The binder, an antibody Fv, covers a patch of helices and adjoining loops on an ArsR/SmtB family transcription factor from Lactobacillaceae. The surface mixes hydrophobic side chains with glutamines, serines and charged groups, and takes in one glutamate from a strand.

The target sequence is: MKKQTQATEASINVFKALADPIRLAIIRYLRQHDQALSCGEIGQAMQISKTSGSYHFKILQEAGLITVRKVGREKFVKLDRVTFDHYLIHFWQNL

The starting design is: VH: QVQLVQSGAEVKKPGSSVKVSCKASGGISLNQPTSWVRQAPGQGLEWMGGIIKSVDYENYAQKFQGRVTITADESSAYMELSSLRSEDTAVYYCATLVPRKGMAVMAYWGQGTLVTVSS VL: DIQMTQSPSTLSASVGDRVTITCRASQNVDDYLAWYQQKPGKAPNLLIYKADNLFTGVPSRFSGSGSGTEFTLTISSLQPDDLATYYCQQGADGNTFGQGTKVEVK

This is the structural model for those sequences.
């Protein structure tokens, strides 16, 4: 079914986004602060380049794991818990 | 006022290892990002690596990759540098990063630990 | 890697003088620039973050300015307590420090 194929592709994208130690650390850092944080703060806390940070935020955003809000020149990122709950909380049962 | 207290000076032979400790006191939590920075005599500051213990993350400068290991426990951070050379003679600092206006800044520094590598 | 170049390398000034130190980045670092003071035998202390923000407890005679590739630390009236080496540091792409500017008293 077309609906099941789209759900499978979305699930694959979520797991691909999580299959990276830097992206997992970004997610944990955001969860620990429980608020939107600037990309600059995260990049400096993790001591990663602006280019590397942008690459990781793009992957997380495209998987729906974060939302991005632009305020002036700065981008603020926040976890999207709904995506985690939809694809991960009952993963075994949904296979 | 320094709230990070580092271990004492050390004298090491080439080829050996050194492990420098950094203990948080007062209101400083080692769950915050912690960096290690060194300074050779008469030289500038050089970032070596950092750790965010609460999220199980370490990152190292390319120059030190393979020789440096940064770890932490509930009260202390540690930097171990192996295969020491005379060029590794330096003062080693730990520093914690705090959030300010969308940056994480190295706001609190340890007093430094002199490591001398000589034969 | 972004290289940070400070000028001058050494500066001699009298108490009360206005002191200006410059820092040039090899690439755009926006405003992710910090300034540190290091007194002889002591750890660095954060003075300025995000190019022009004074860190807590830093005297108002210190100020920062600039963006992109050109930055300035200014001490409006040099005090004896300001005898130190000053470092800039970019935080836009990893972490690199300038080579330092040593401020001496005439």

All structures and binding effects here are computational predictions, with no experimental measurement behind them. Residues are numbered sequentially along each chain, not by an antibody convention. Each design is made from the reference, meaning the best design so far, and compared with it.

We try heavy-chain Asn59→Arg with light-chain Asp30→Asn and Gly91→Asn, and predicted binding drops. Arg59 lies against the target's Gln47 and Ile48 but lacks the asparagine's hydrogen bond to the Met46 backbone. Asn30 gives up the salt bridge to target Lys50, and Asn91 packs against target Gln44 where glycine made a backbone hydrogen bond. Any of these losses could matter, and the reference stays.

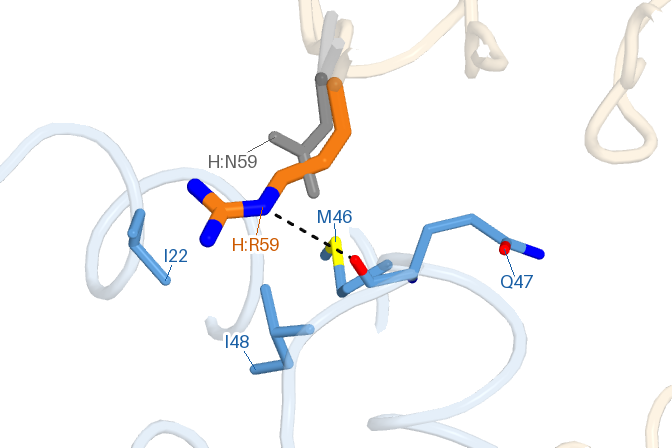
Heavy-chain Asn59→Arg beside target Ile22, Met46, Gln47 and Ile48, with the old side chain gray, the new one orange and the target's residues blue. Throughout, dashed lines are the polar contacts of just the one model drawn; only those that persist from model to model count as bonds in the text.

The heavy-chain Ala104→Val variant is set against the reference, and its computed binding is superior. This CDR-H3 residue keeps its backbone hydrogen bond to target Gln44 and now packs against Glu41 and Gln44 rather than Gln44 and Ala45. Heavy-chain Gly102 trades its bonds to target Ser38 and Glu41 for one to Gln44, while heavy-chain Ser35 and Leu97 reach target Gln47. The gain may owe as much to this resettling as to the larger side chain. Val104 is carried forward.

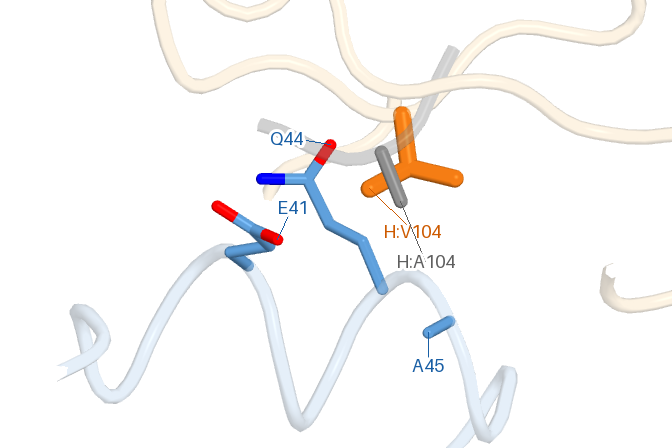
Heavy-chain Ala104→Val with target Glu41, Gln44 and Ala45.

With heavy-chain Ser54→Thr, the complex is expected to be about as stable as before. Threonine preserves this CDR-H2 position's hydrogen bond to target Gln32 and adds one through its backbone. Either small hydroxyl residue seems to serve, and serine stays.

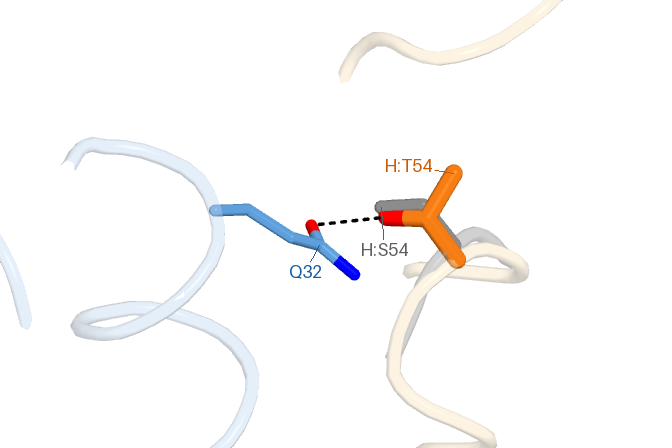
Heavy-chain Ser54→Thr with target Gln32.

Next is light-chain Gly94→Pro, predicted to do little to binding. In CDR-L3, glycine makes a backbone hydrogen bond with target Ile48. Proline, which has no amide hydrogen, loses it and rests against Ile48 and Ser49 instead. The exchange looks even and is not kept.

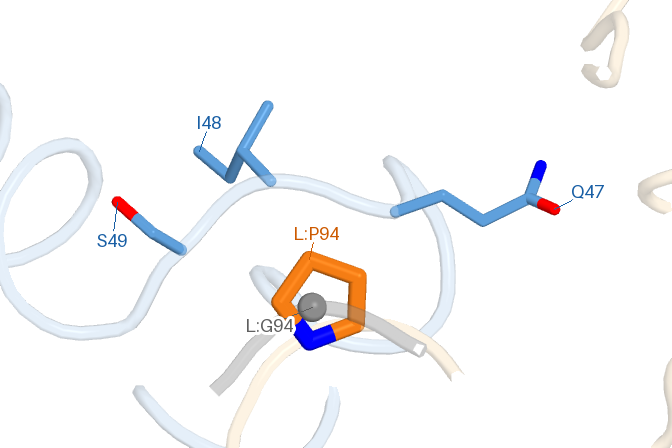
Light-chain Gly94→Pro with target Gln47, Ile48 and Ser49.

We try light-chain Gly94→Tyr, and modelled binding holds steady. The ring spreads over target Gln47, Ile48 and Ser49, but the backbone bond to Ile48 goes, as does heavy-chain Asn59's bond to target Met46. The position evidently accepts very different shapes without rewarding them, so glycine remains.

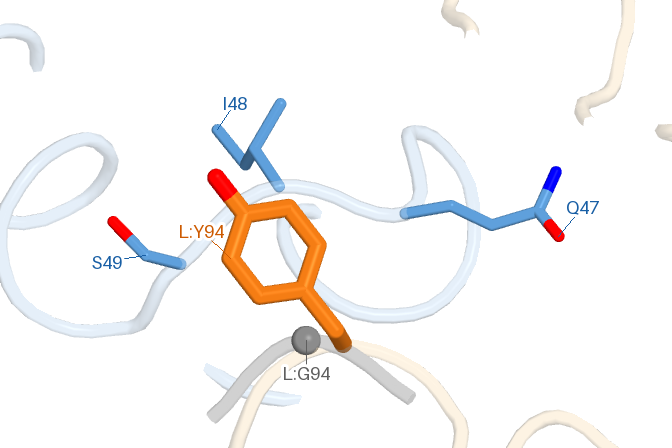
Light-chain Gly94→Tyr with target Gln47, Ile48 and Ser49.

Against the reference, heavy-chain Tyr57→Ile is computed to be far inferior. This CDR-H2 tyrosine packs against target Ala25 and Met46 and hydrogen-bonds to the Met46 backbone. Isoleucine touches Pro21, Ile22 and Ala25 but loses Met46 entirely, and hydrogen bonds elsewhere to target Gln44 and Gln47 disappear. Hydrophobicity alone appears insufficient here, and the change is dropped.

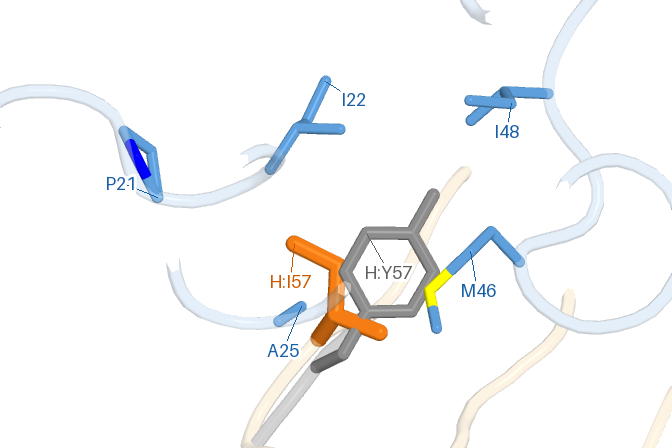
Heavy-chain Tyr57→Ile with target Pro21, Ile22, Ala25, Met46 and Ile48.

If the binder acquires heavy-chain Met103→Arg, the complex is predicted to be more stable. Methionine only grazes target Gln44, whereas arginine packs against it and forms a salt bridge with Glu74. Heavy-chain Gly102 recovers its bonds to target Ser38 and Glu41, although several heavy-chain contacts with Gln47 are lost. A long, positive side chain plausibly suits this acidic corner, and the design becomes the reference.

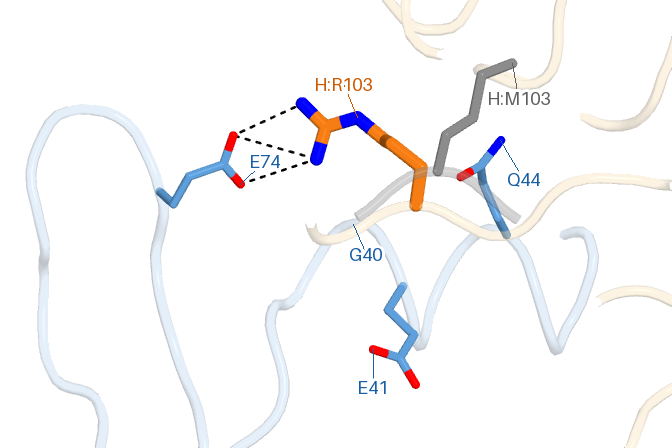
Heavy-chain Met103→Arg with target Gly40, Glu41, Gln44 and Glu74.

Heavy-chain Asn31→Arg and Arg103→Gly come together with light-chain Asn95→Thr, and the prediction is essentially unchanged binding. Position 31 stays at the fringe near target Gln32, and Gly103 loses the Glu74 salt bridge and most of its contact with Gln44. Thr95 bonds to target Gln47 through both side chain and backbone. That may compensate, or the salt bridge may be less important than it looks; this combination cannot tell us which. The reference stays.

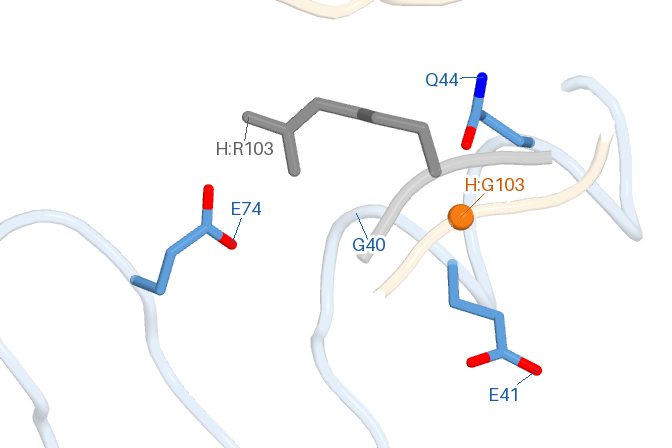
Heavy-chain Arg103→Gly with target Gly40, Glu41, Gln44 and Glu74.

We try heavy-chain Asn31→Val and Tyr57→Leu with light-chain Asp31→Tyr, and predicted binding falls sharply. The model cannot place the binder reliably, so there are no new contacts to read. Losing Tyr57's hold on target Met46 is a reasonable suspect, given the isoleucine result, but the other changes may contribute. None is kept.

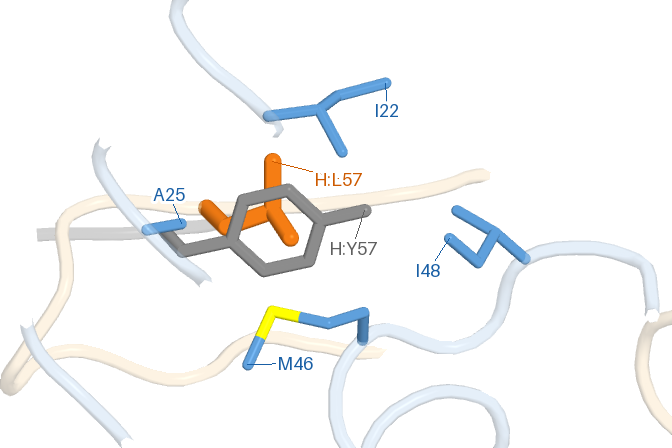
Heavy-chain Tyr57→Leu with target Ile22, Ala25, Met46 and Ile48.

The heavy-chain Arg103→Tyr variant is inferior to the reference in computed binding. Tyrosine still packs against target Gln44, but the Glu74 salt bridge goes, along with heavy-chain Gly102's backbone bond to target Glu41. Since glycine was tolerated in combination, the cost may come from fitting a rigid ring into the loop as well as from the lost charge. Arginine stays.

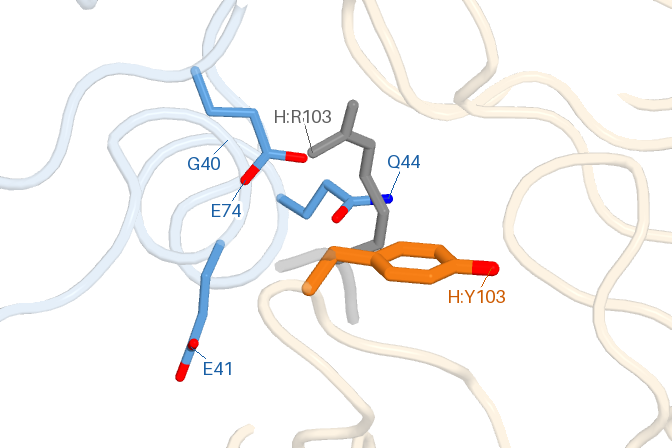
Heavy-chain Arg103→Tyr with target Gly40, Glu41, Gln44 and Glu74.

Given heavy-chain Tyr57→Trp, the complex is expected to remain about as stable. Tryptophan retains the packing against target Ala25 and Met46 and the hydrogen bond to the Met46 backbone, and also reaches Ile22. An aromatic ring bearing a hydrogen-bond donor seems to be what this site needs. With no clear gain, tyrosine stays.

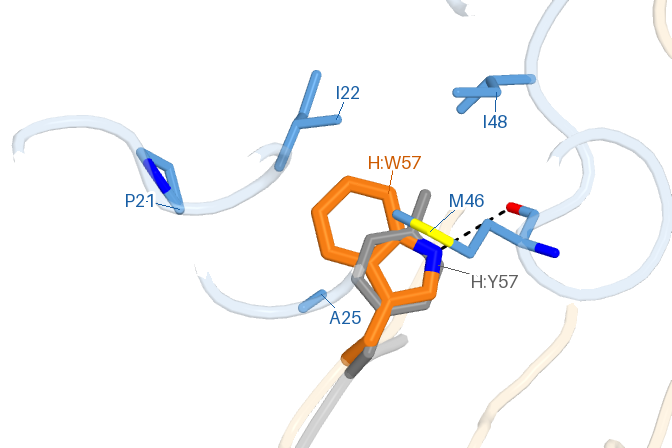
Heavy-chain Tyr57→Trp with target Pro21, Ile22, Ala25, Met46 and Ile48.

For heavy-chain Asn31→Asp, the prediction is no real effect on binding. This CDR-H1 asparagine only brushes target Gln32, and aspartate makes no lasting contact. There is apparently little at stake here, and the reference is unchanged.

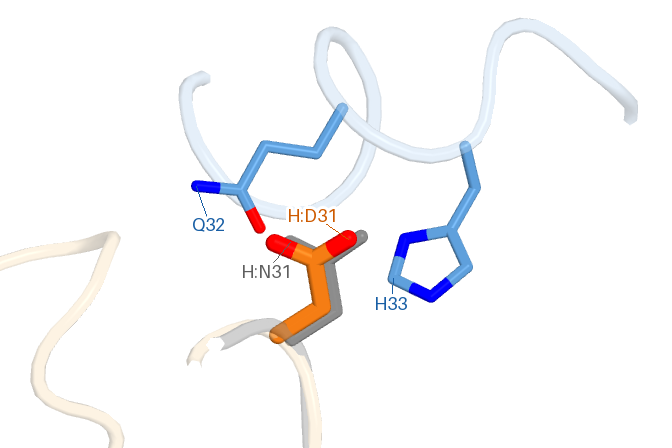
Heavy-chain Asn31→Asp with target Gln32 and His33.

We try heavy-chain Tyr57→Leu and Val104→Ala with light-chain Tyr32→Leu, and modelled binding drops steeply. No trustworthy arrangement of the complex emerges. Besides Tyr57, the design removes the CDR-L1 ring that lies across target Gly40, Gln44 and Lys50, and it shortens the side chain against Gln44 and Ala45. The blame cannot be divided, and all of the changes are discarded.

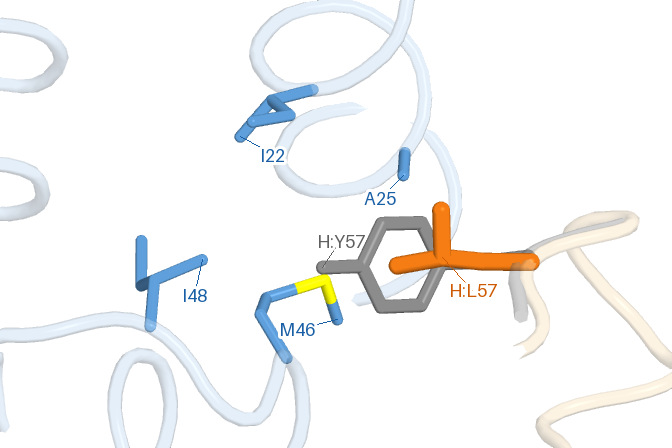
Heavy-chain Tyr57→Leu with target Ile22, Ala25, Met46 and Ile48.

Set against the reference, heavy-chain Val55→Tyr is far inferior in predicted binding. The ring keeps valine's contacts with target Arg28 and Tyr29 and adds Gln32. However, heavy-chain Ile52 comes away from target Tyr29 and Met46, and heavy-chain Ser54 loses its hydrogen bond to Gln32. The extra bulk probably pushes CDR-H2 off its seat, so valine remains.

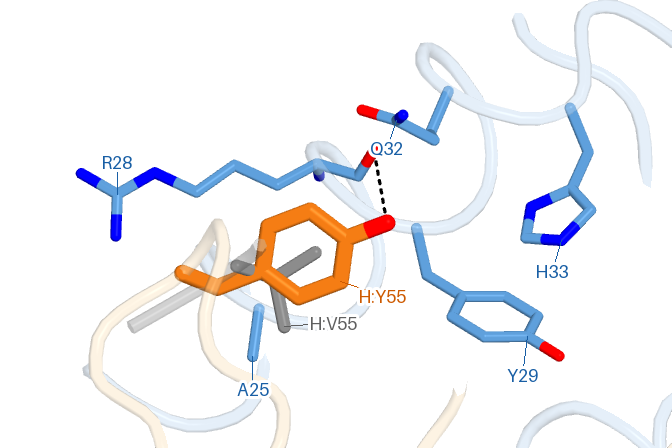
Heavy-chain Val55→Tyr with target Ala25, Arg28, Tyr29, Gln32 and His33.

With light-chain Asp93→Ile, the complex is computed to be less stable. Both side chains pack against target Ser49, so the contacts do not explain the loss. An acid may simply suit the polar surroundings near target Lys50 better. Aspartate stays.

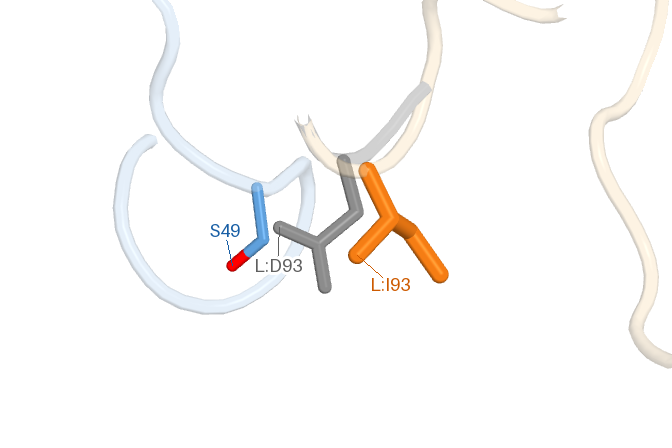
Light-chain Asp93→Ile with target Ser49.

Light-chain Asp31→Tyr on its own is predicted to reduce binding greatly. It removes a negative charge close to target Glu74 and gains packing and a hydrogen bond with Arg73, all of which looks attractive. Yet neighbouring light-chain Tyr32 loses its contact with target Lys50. A disturbed CDR-L1 is a possible cause, though the contacts hardly account for so large a loss. The change is not kept.

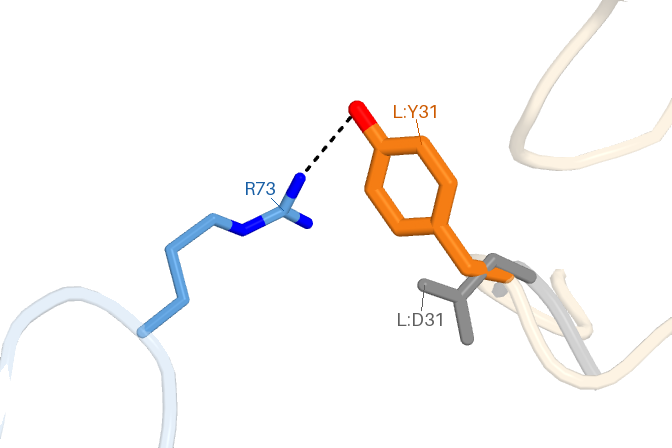
Light-chain Asp31→Tyr with target Arg73.

We try heavy-chain Ser54→Thr, Lys101→Gly and Val104→Ala, and predicted binding rises. Thr54 bonds to target Gln32 as serine does, Ala104 keeps valine's contacts with Gln44 and Ala45, and neither residue at 101 holds a steady contact. Elsewhere, heavy-chain Trp47 regains its hydrogen bond to target Gln47, heavy-chain Pro99 packs against Glu41, and light-chain Ala92 packs against target Lys50. Glycine might let CDR-H3 settle more comfortably, but no single change can be credited. All are carried forward.

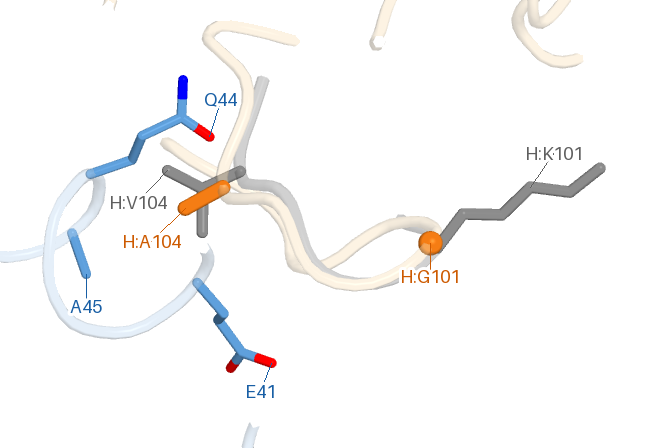
Heavy-chain Val104→Ala and Lys101→Gly with target Glu41, Gln44 and Ala45.

This design is the best overall, with a confidently modelled interface and predicted binding far better than at the start. With position 104 back at alanine, its net changes are heavy-chain Ser54→Thr, Lys101→Gly and Met103→Arg.

Its sequence is: VH: QVQLVQSGAEVKKPGSSVKVSCKASGGISLNQPTSWVRQAPGQGLEWMGGIIKTVDYENYAQKFQGRVTITADESSAYMELSSLRSEDTAVYYCATLVPRGGRAVMAYWGQGTLVTVSS VL: DIQMTQSPSTLSASVGDRVTITCRASQNVDDYLAWYQQKPGKAPNLLIYKADNLFTGVPSRFSGSGSGTEFTLTISSLQPDDLATYYCQQGADGNTFGQGTKVEVK

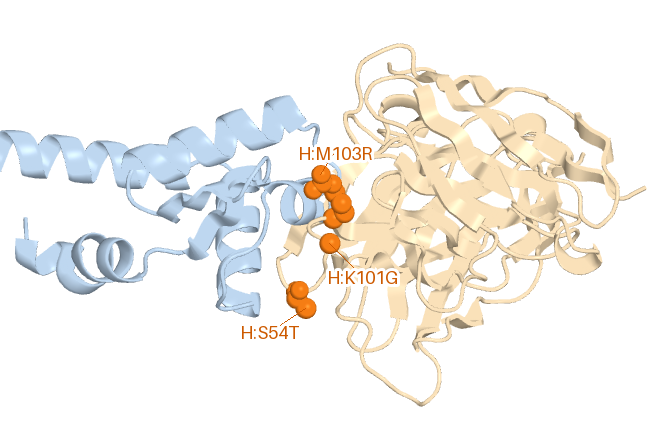
The whole final complex, with the target pale blue, the binder pale orange and the side chains that differ from the start shown as orange spheres.

For this target, the predictions favor an aromatic hydrogen-bond donor, tyrosine or tryptophan, at heavy-chain 57 against target Ala25 and Met46. Beside it they favor a compact valine at heavy-chain 55 against target Arg28 and Tyr29, and serine or threonine at 54 for Gln32. In CDR-H3, they favor arginine at 103, reaching target Gln44 and Glu74, and a small aliphatic residue at 104 whose backbone bonds to Gln44. The best design also retains heavy-chain Trp47 and Asn59 and light-chain Asn95 around target Gln47, and light-chain Asp30 and Tyr32 at target Lys50, though none is tested alone.

Heavy-chain 31 and light-chain 94 appear permissive. The predictions argue against an aliphatic residue at heavy-chain 57, tyrosine at heavy-chain 55 or 103 or at light-chain 31, and isoleucine in place of light-chain Asp93. Above all, they disfavor side chains that gain contacts of their own while dislodging their neighbours.